# Side-chain swaps in a minibinder against a Rho termination factor N-terminal domain-containing protein

The target was a Rho termination factor N-terminal domain-containing protein from Alphaproteobacteria.

Target sequence: MPLSRDQIRQLIGMLGETGARIGLENSFYTAKDLRNIANSMGLNLPAKATKKIIISEIILKVSQRIDKPIEELLRMSSSELLSYFEKVKPKKEELLKILSELDFHPGSEYQKSLYKYAARQISETGMFQRVASSA

Starting binder sequence: SKEKKEKLKKKIAKLAPALLDLFLEIQDLKEELKNNKDLDDETKEKLKKKLAKYEKEFEKLKKELKKIFKKLDEEEEKEEEDD

This is the structural model for those sequences.
């Protein structure tokens, strides 16, 4: 029985992310079933991904609030990014994933001001990339 | 406190998949009522009563799950206050 993205969103809204995670983990859905659901959402999961990892990625994708690709974010200034994050209010986990893909792993002291930290690091990375490619 | 948290997690592990199963059954019933134009009135009414029963049970179990999450949060706060 397949689950749509909208059905998973409704489940999260009704049970919370933790409830939805535990429900899927203890459901009849196999890792293969969940991988098929993830693929239908456009996720590229490692072949070795466990059922728990697949569920985490599905929930993160469904809960995603950032609607701009990383390439667009990298062209934005720090102030533009901060305003954008304050408008769409992505969860900490979503921003930490983006930062991790850029090889940034902020300590707990920066996580109190994560929007500001992420806006600065992303904009500086974009400026560096543009300088490097113009050579 | 660790033993109490583990009991709460075990309750969540049973309750959350039951709520998922009810959610799926409710969606199936709604889709049947919406899409099946061949239902006679007696069968349609029987499905509506079944849907209402499942929605009531879902809300009951959802409230129980929220209560368990609240208790789990309270146990974690107690541990942070101890040193």
């Amino acid at each position: 029985m397949p689950l749509s993205r909208d059905q998973i969103r409704q489940l999260i809204g009704m049970l919370g992310e933790t409830g939805a995670r535990i429900g899927l983990e203890n459901s009849f859905y196999t890792a293969k079933d969940l991988r098929n659901i993830a693929n239908s959402m456009g996720l590229n999961l490692p072949a070795k991904a466990t059922k728990k990892i697949i569920i985490s990625e599905i929930i993160l994708k469904v809960s995603q609030r950032i609607d701009k690709p990383i390439e667009e974010l990298l062209r934005m200034s720090s102030s533009e990014l901060l305003s954008y994050f304050e408008k769409v209010k992505p969860k900490k986990e979503e921003l930490l994933k983006i930062l991790s893909e850029l090889d940034f792993h902020p300590g707990s002291e920066y996580q109190k001001s994560l929007y500001k930290y992420a806006a600065r690091q992303i904009s500086e990375t974009g400026m560096f990339q543009r300088v490097a490619s113009s050579a | 406190s660790k033993e109490k948290k583990e009991k709460l997690k075990k309750k969540i592990a049973k309750l959350a998949p039951a709520l998922l199963d009810l959610f799926l059954e409710i969606q199936d019933l709604k889709e049947e009522l919406k899409n099946n134009k061949d239902l006679d009135d007696e069968t349609k009414e029987k499905l509506k009563k079944k849907l209402a029963k499942y929605e009531k049970e879902f809300e009951k179990l959802k409230k129980e799950l929220k209560k368990i999450f609240k208790k789990l949060d309270e146990e974690e706060e107690k541990e942070e206050e101890d040193d």

All structures and effects on binding described here were computed, and none was measured.

Variant 1. Three swaps in the binder's first helix, Ala13 to Pro, Leu20 to Phe and Phe23 to Leu, ranked far lower than the starting design. No reliable bound structure emerged. Originally, Leu20 had rested against target Leu11, Leu24 and Tyr29, and Phe23 against target Gln7, Gln10, Leu11 and Met14, while Ala13 only grazed the target. Reshaping both hydrophobic side chains may have spoiled their fit, and proline may have distorted the helix. The starting design remained the current lead.

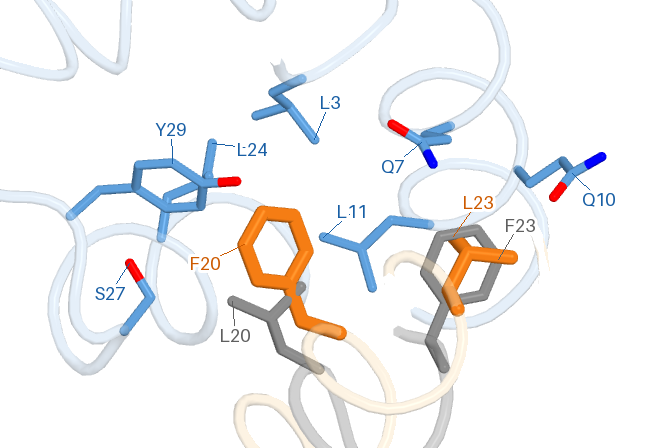
Binder Leu20 to Phe and Phe23 to Leu near target Gln7, Gln10, Leu11, Leu24 and Tyr29, with old side chains gray, new ones orange and target residues blue. Only one of the repeated predictions is pictured each time, with dashes for its possible hydrogen bonds; the text follows the consensus of the predictions, so the two can differ.

Variant 2. With binder Ile12 to Leu, predicted binding was stronger. Both side chains lay against target Ile22, so the contacts did not explain the gain. Leucine favors a helix more than the beta-branched isoleucine does, and it may have steadied the first helix while preserving the hydrophobic contact. This variant became the current lead.

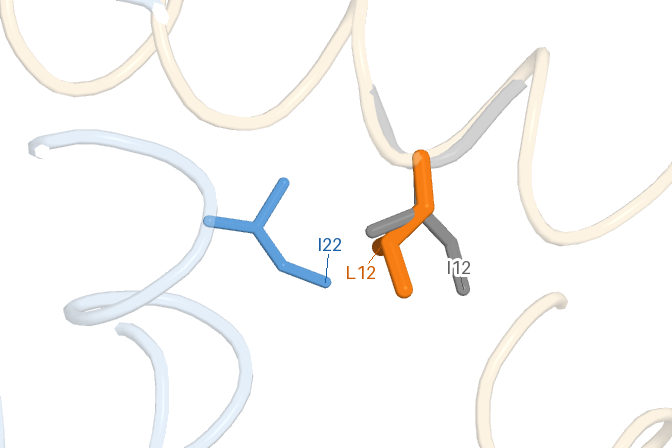
Binder Ile12 to Leu beside target Ile22.

Variant 3. Binder Pro17 to Gly with Gln27 to Ser came out behind in the prediction. The proline ring had sat against target Gly23 and Asn26, which glycine, lacking a side chain, scarcely reached. Gln27 had brushed target Gln7 and Gln10, and serine brushed only Gln7. On the binder's second helix, Lys62 lost its packing against target Met14. Neither swap was kept.

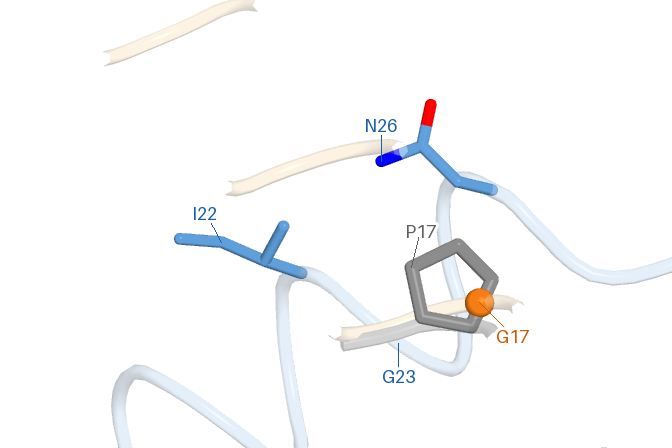
Binder Pro17 to Gly near target Ile22, Gly23 and Asn26.

Variant 4. Binder Pro17 to Gly alone also ranked lower than the current lead. Contact with target Gly23 and Asn26 again faded, although binder Leu20 now reached target Ser27. In this background, the lost ring contact or glycine's extra flexibility apparently cost more than the new contact returned. Pro17 stayed.

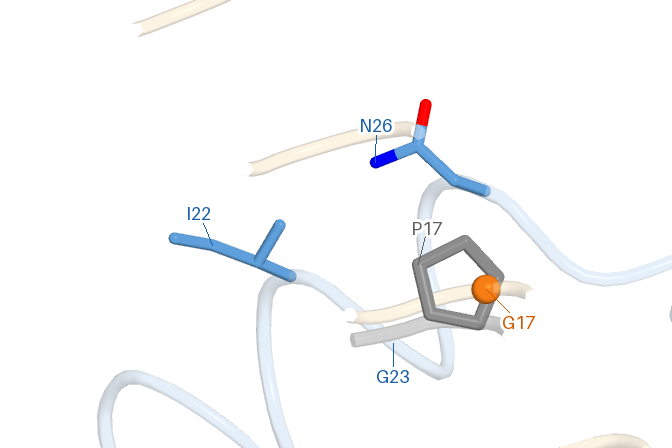
Binder Pro17 to Gly, shown with target Ile22, Gly23 and Asn26.

Variant 5. For binder Ala16 to Leu together with Phe58 to Trp, predicted binding was much weaker. Ala16, on the first helix, had touched target Ile22, and Phe58, on the second, had touched target Met14. With both enlarged, the complex could not be modelled with confidence. Crowding was a possible cause, but neither swap could be blamed individually, and both were dropped.

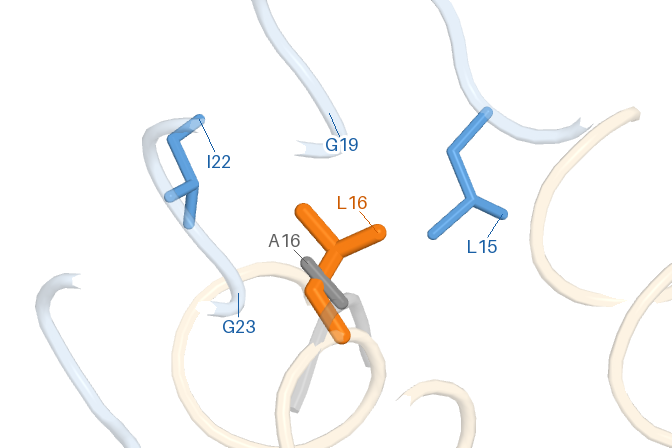
Binder Ala16 to Leu near target Leu15, Gly19, Ile22 and Gly23.

Variant 6. Binder Ala13 to Ser and Leu65 to Ser came out far behind in the prediction. Position 13 skimmed target Ile22 and Asn26 both before and after. Leu65, however, had pressed on target Leu15 from the second helix, and the small, polar serine hardly reached it. That lost hydrophobic contact seemed the likelier cause, though it was not tested alone. The current lead was unchanged.

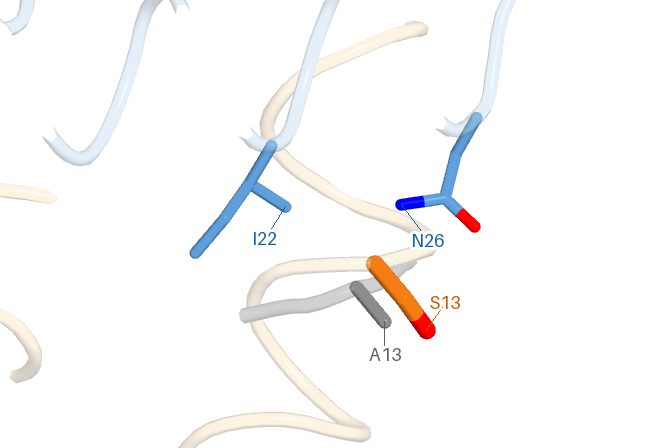
Binder Ala13 to Ser near target Ile22 and Asn26.

Variant 7. The single binder swap Leu24 to Ala ranked lower. Leucine had spanned target Met1 and Tyr29, whereas alanine kept only Tyr29. Nearby, binder Leu20 gained contact with target Gly23, and binder Asp21 met target Ser27 and hydrogen-bonded to the backbone of target Phe28. Binder Phe69, meanwhile, came away from target Thr18 and Gly19. The binder seemed to have shifted toward the target's loop at the expense of contacts elsewhere. The swap was set aside.

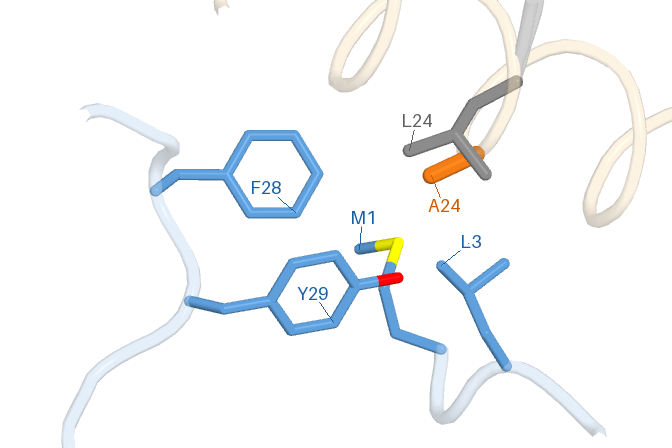
Binder Leu24 to Ala near target Met1, Leu3, Phe28 and Tyr29.

Variant 8. Predicted binding was weaker with binder Asp21 to Phe, Phe58 to Trp and Phe69 to His. Position 21 lost its faint contact with target Phe28, while Trp58 still lay on target Met14. His69 gave up target Thr18 and Gly19 to pack against target Leu15 and hydrogen-bond to its backbone. Binder Gln27 gained hydrogen bonds to target Gln7 and Gln10, and binder Lys62 left target Met14. The new hydrogen bonds, which must compete with water, apparently did not offset the losses. Nothing was carried forward.

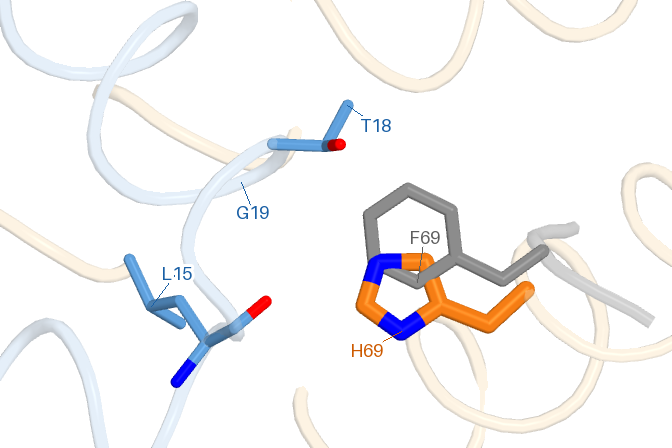
Binder Phe69 to His near target Leu15, Thr18 and Gly19.

Variant 9. Binder Leu19 to Tyr, Leu20 to Met and Phe23 to Val ranked far below the current lead. The prediction gave no dependable binding arrangement. Leu19 had contacted target Leu15, and the other two positions had covered the patch around target Leu11. Tyrosine added bulk and a hydroxyl, while valine was much too short to cover the same surface as the phenyl ring. Either could have disturbed the hydrophobic center of the interface. All three swaps were discarded.

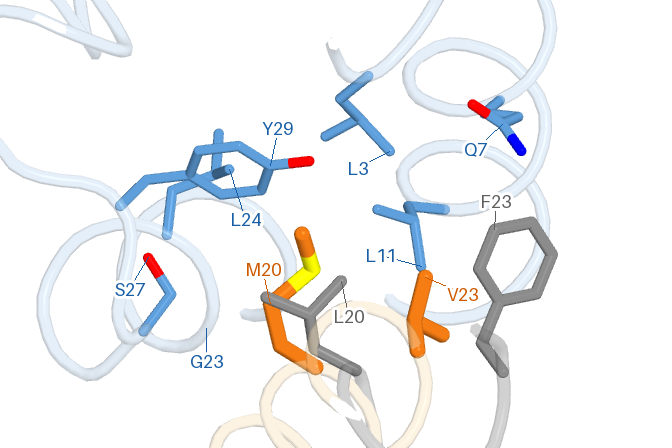
Binder Leu20 to Met and Phe23 to Val near target Leu3, Gln7, Leu11, Leu24 and Tyr29.

Variant 10. The combination of binder Leu20 to His, Gln27 to Tyr and Leu65 to Val gave much weaker predicted binding. Again the binder could not be placed with confidence. Histidine put a polar ring where leucine had met target Leu11, Leu24 and Tyr29, tyrosine added bulk near target Gln7 and Gln10, and valine shortened the reach toward target Leu15. Their separate effects were unknown, and none was retained.

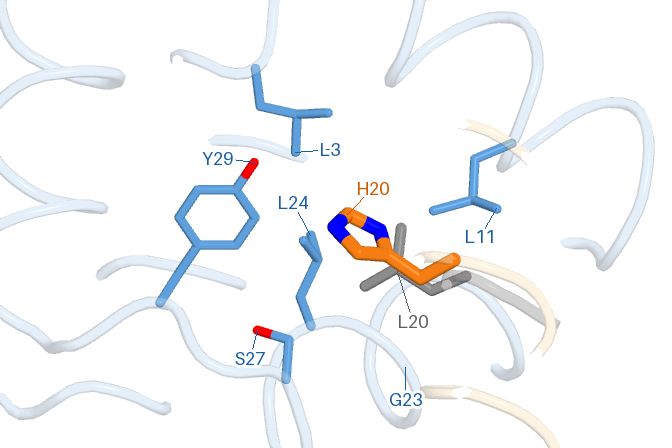
Binder Leu20 to His near target Leu11, Gly23, Leu24, Ser27 and Tyr29.

Variant 11. Binder Pro17 to Gly, Leu24 to Ala and Gln27 to Ser together came out ahead in the prediction, although each had appeared in a lower-ranked variant. Gly17 and Ser27 of the binder made only glancing contacts. Ala24 gave up target Met1 but lay against target Phe28 and Tyr29. Binder Leu20 gained target Gly23 and Ser27, and binder Asp21 also reached target Ser27. Binder Lys62 lost its packing on target Met14, but Phe69 held its place, unlike in variant 7. Trimming all three positions may have let the first helix settle against the loop without lifting the second. This became the current lead.

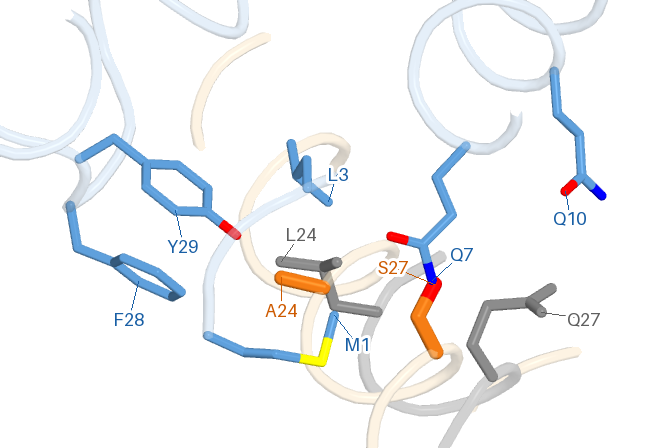
Binder Leu24 to Ala and Gln27 to Ser near target Met1, Gln7, Gln10, Phe28 and Tyr29.

Variant 12. Binder Ala16 to Leu, Asp21 to Glu and Phe69 to Asn ranked about level with the current lead. Leu16 added target Leu15 and Gly19 to its contact with Ile22, so a leucine could fit here. Glu21 preserved the packing on target Ser27 and Phe28 and the hydrogen bond to the Phe28 backbone. Asn69 left target Thr18 and Gly19, and binder Leu12, Leu19 and Ala24 lost target Ile22, Leu15 and Phe28, respectively. Gains and losses may have cancelled, and the swaps were not adopted.

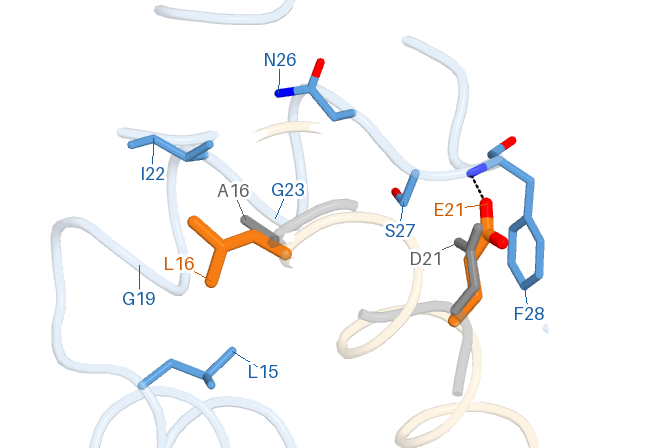
Binder Ala16 to Leu and Asp21 to Glu near target Leu15, Gly19, Ile22, Ser27 and Phe28.

Variant 13. With binder Phe23 to Ala and Ser27 to Asp, the design fell far behind in the prediction. No credible complex was obtained. Phe23 had reached across target Leu3, Gln7, Gln10, Leu11 and Met14, whereas binder Ser27 had merely grazed target Gln7. Removing the ring probably mattered most, in keeping with variants 1 and 9, though the added charge could have contributed. The current lead stood.

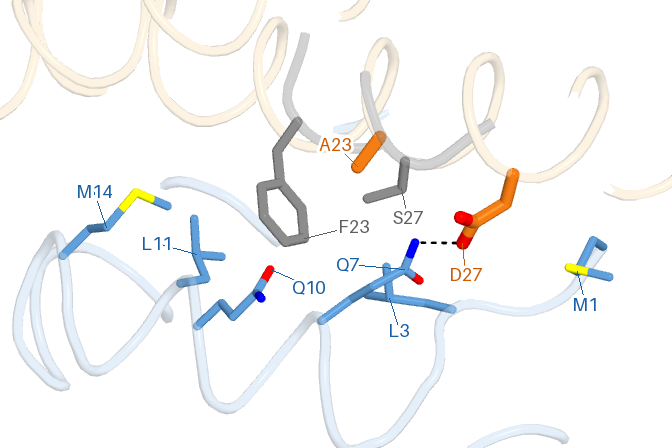
Binder Phe23 to Ala and Ser27 to Asp near target Leu3, Gln7, Gln10, Leu11 and Met14.

Variant 14. Binder Asp41 to Glu left predicted binding essentially unchanged. This position in the second helix had no lasting contact with the target in either form, and the swap preserved the negative charge, so the interface probably felt little difference. Asp41 was kept.

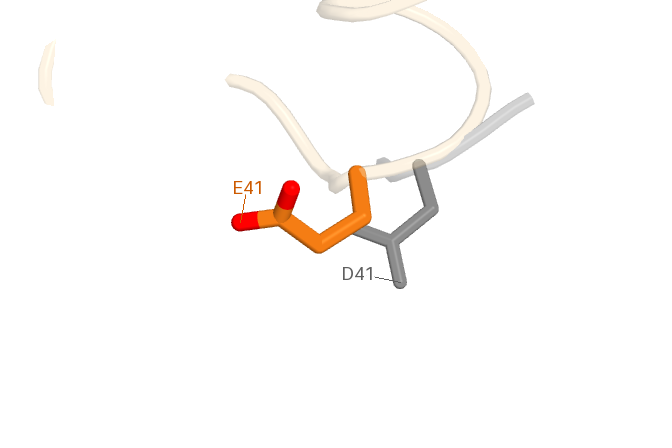
Binder Asp41 to Glu, with no target residue close enough to be drawn.

Variant 15. Binder Leu20 to Thr with Asp21 to Asn ranked higher. The shorter threonine gave up target Leu11 and Tyr29 but stayed against target Gly23, Leu24 and Ser27. Asn21 retained the aspartate's contacts with target Ser27 and Phe28, including the backbone hydrogen bond, and binder Lys62 lost contact with target Leu15. These changes offered no clear reason for the gain. Threonine may have suited the partly polar surface, or a neutral amide may have been easier to bury than a carboxylate. Both swaps entered the current lead.

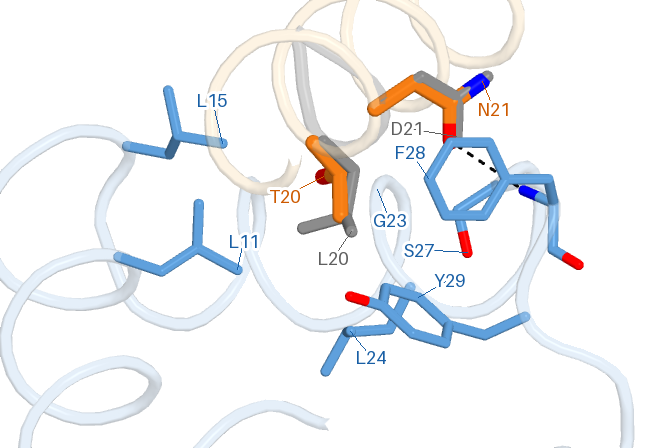
Binder Leu20 to Thr and Asp21 to Asn near target Leu11, Gly23, Leu24, Ser27, Phe28 and Tyr29.

Variant 16. Binder Leu12 to Glu, Gly17 to Gln and Thr20 to Met weakened predicted binding. Glu12 still touched target Ile22, now placing a charge by that hydrophobic residue, and Gln17 only brushed target Asn26. Met20 reached target Leu11 but lost target Leu24. Binder Ala16 gained target Asn26, Phe58 gained target Leu15, and Lys62 hydrogen-bonded to the backbone of target Met14. However, binder Asn21 lost both its packing and its hydrogen bond at the loop, suggesting that the longer side chains at 17 and 20 held the helix away. The swaps were dropped.

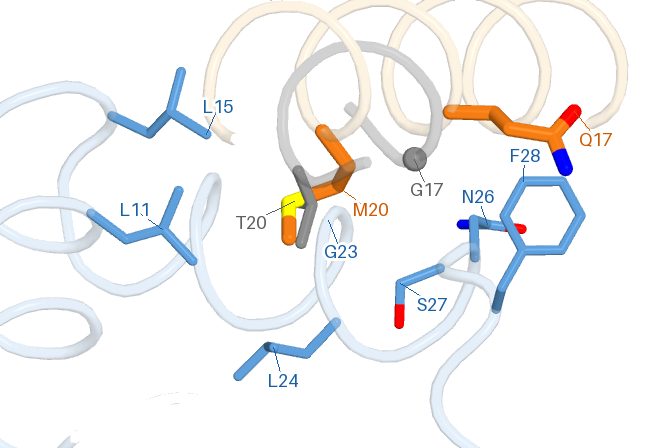
Binder Thr20 to Met and Gly17 to Gln near target Leu11, Gly23, Leu24, Asn26, Ser27 and Phe28.

Variant 17. Binder Lys62 to Arg and Lys78 to Ile, both in the second helix, finished roughly even with the current lead in the prediction. Lys62 had only skimmed target Met14, whereas arginine lay against it and hydrogen-bonded to its backbone. Position 78 stayed clear of the target. The added bond brought no evident benefit, perhaps because it was exposed to water, and neither swap was kept.

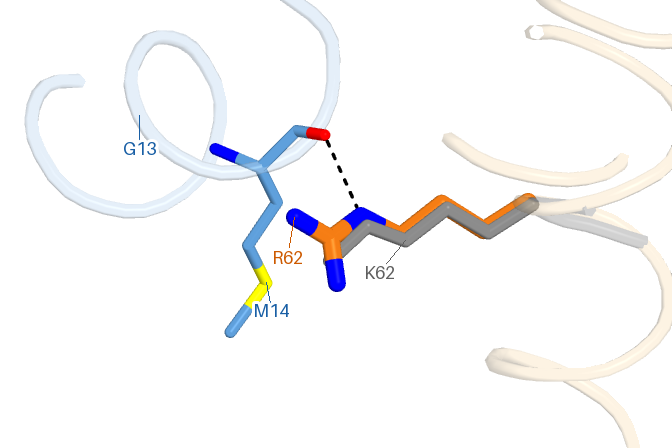
Binder Lys62 to Arg near target Gly13 and Met14.

The best design overall was variant 15, which ranked far higher than the start and had a confidently predicted interface. It carried Ile12 to Leu, Pro17 to Gly, Leu20 to Thr, Asp21 to Asn, Leu24 to Ala and Gln27 to Ser.

Final binder sequence: SKEKKEKLKKKLAKLAGALTNLFAEISDLKEELKNNKDLDDETKEKLKKKLAKYEKEFEKLKKELKKIFKKLDEEEEKEEEDD

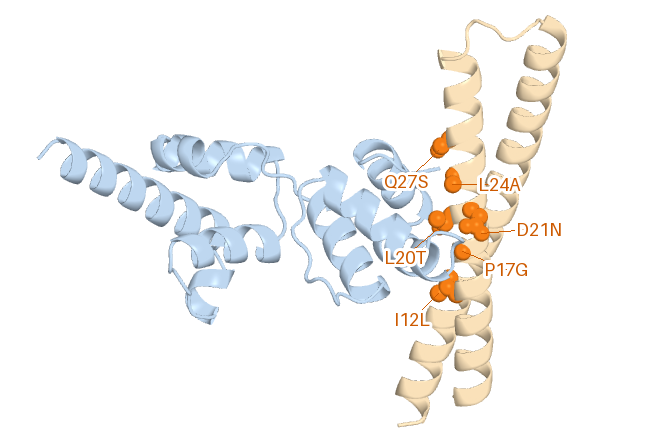
The whole final complex, with the target pale blue, the binder pale orange and side chains that differ from the start as orange spheres.

For this target, the predictions favored a large aromatic side chain at binder position 23, lying across target Leu3, Gln7, Gln10, Leu11 and Met14. Hydrophobic support came from binder Leu19 and Leu65 on target Leu15, Phe58 on target Met14, Leu12 and Ala16 on target Ile22, and Phe69 on target Thr18 and Gly19. Every variant that shrank Phe23 or Leu65 ranked far lower, though always with other swaps present.

Toward the target's Ser27 to Tyr29 loop, the predictions favored compact binder residues: Thr20 against target Gly23, Leu24 and Ser27, Ala24 against target Phe28 and Tyr29, and a polar residue such as Asn21 hydrogen-bonding to the Phe28 backbone. Binder Asp28 also touched target Met1. Binder Gly17, Ala24 and Ser27 helped as a set, whereas Gly17 or Ala24 alone ranked lower. The patterns to avoid were shrinking the central hydrophobic residues, placing rings or methionine at binder position 20 (each tried only in combination), and trading established packing for hydrogen bonds elsewhere.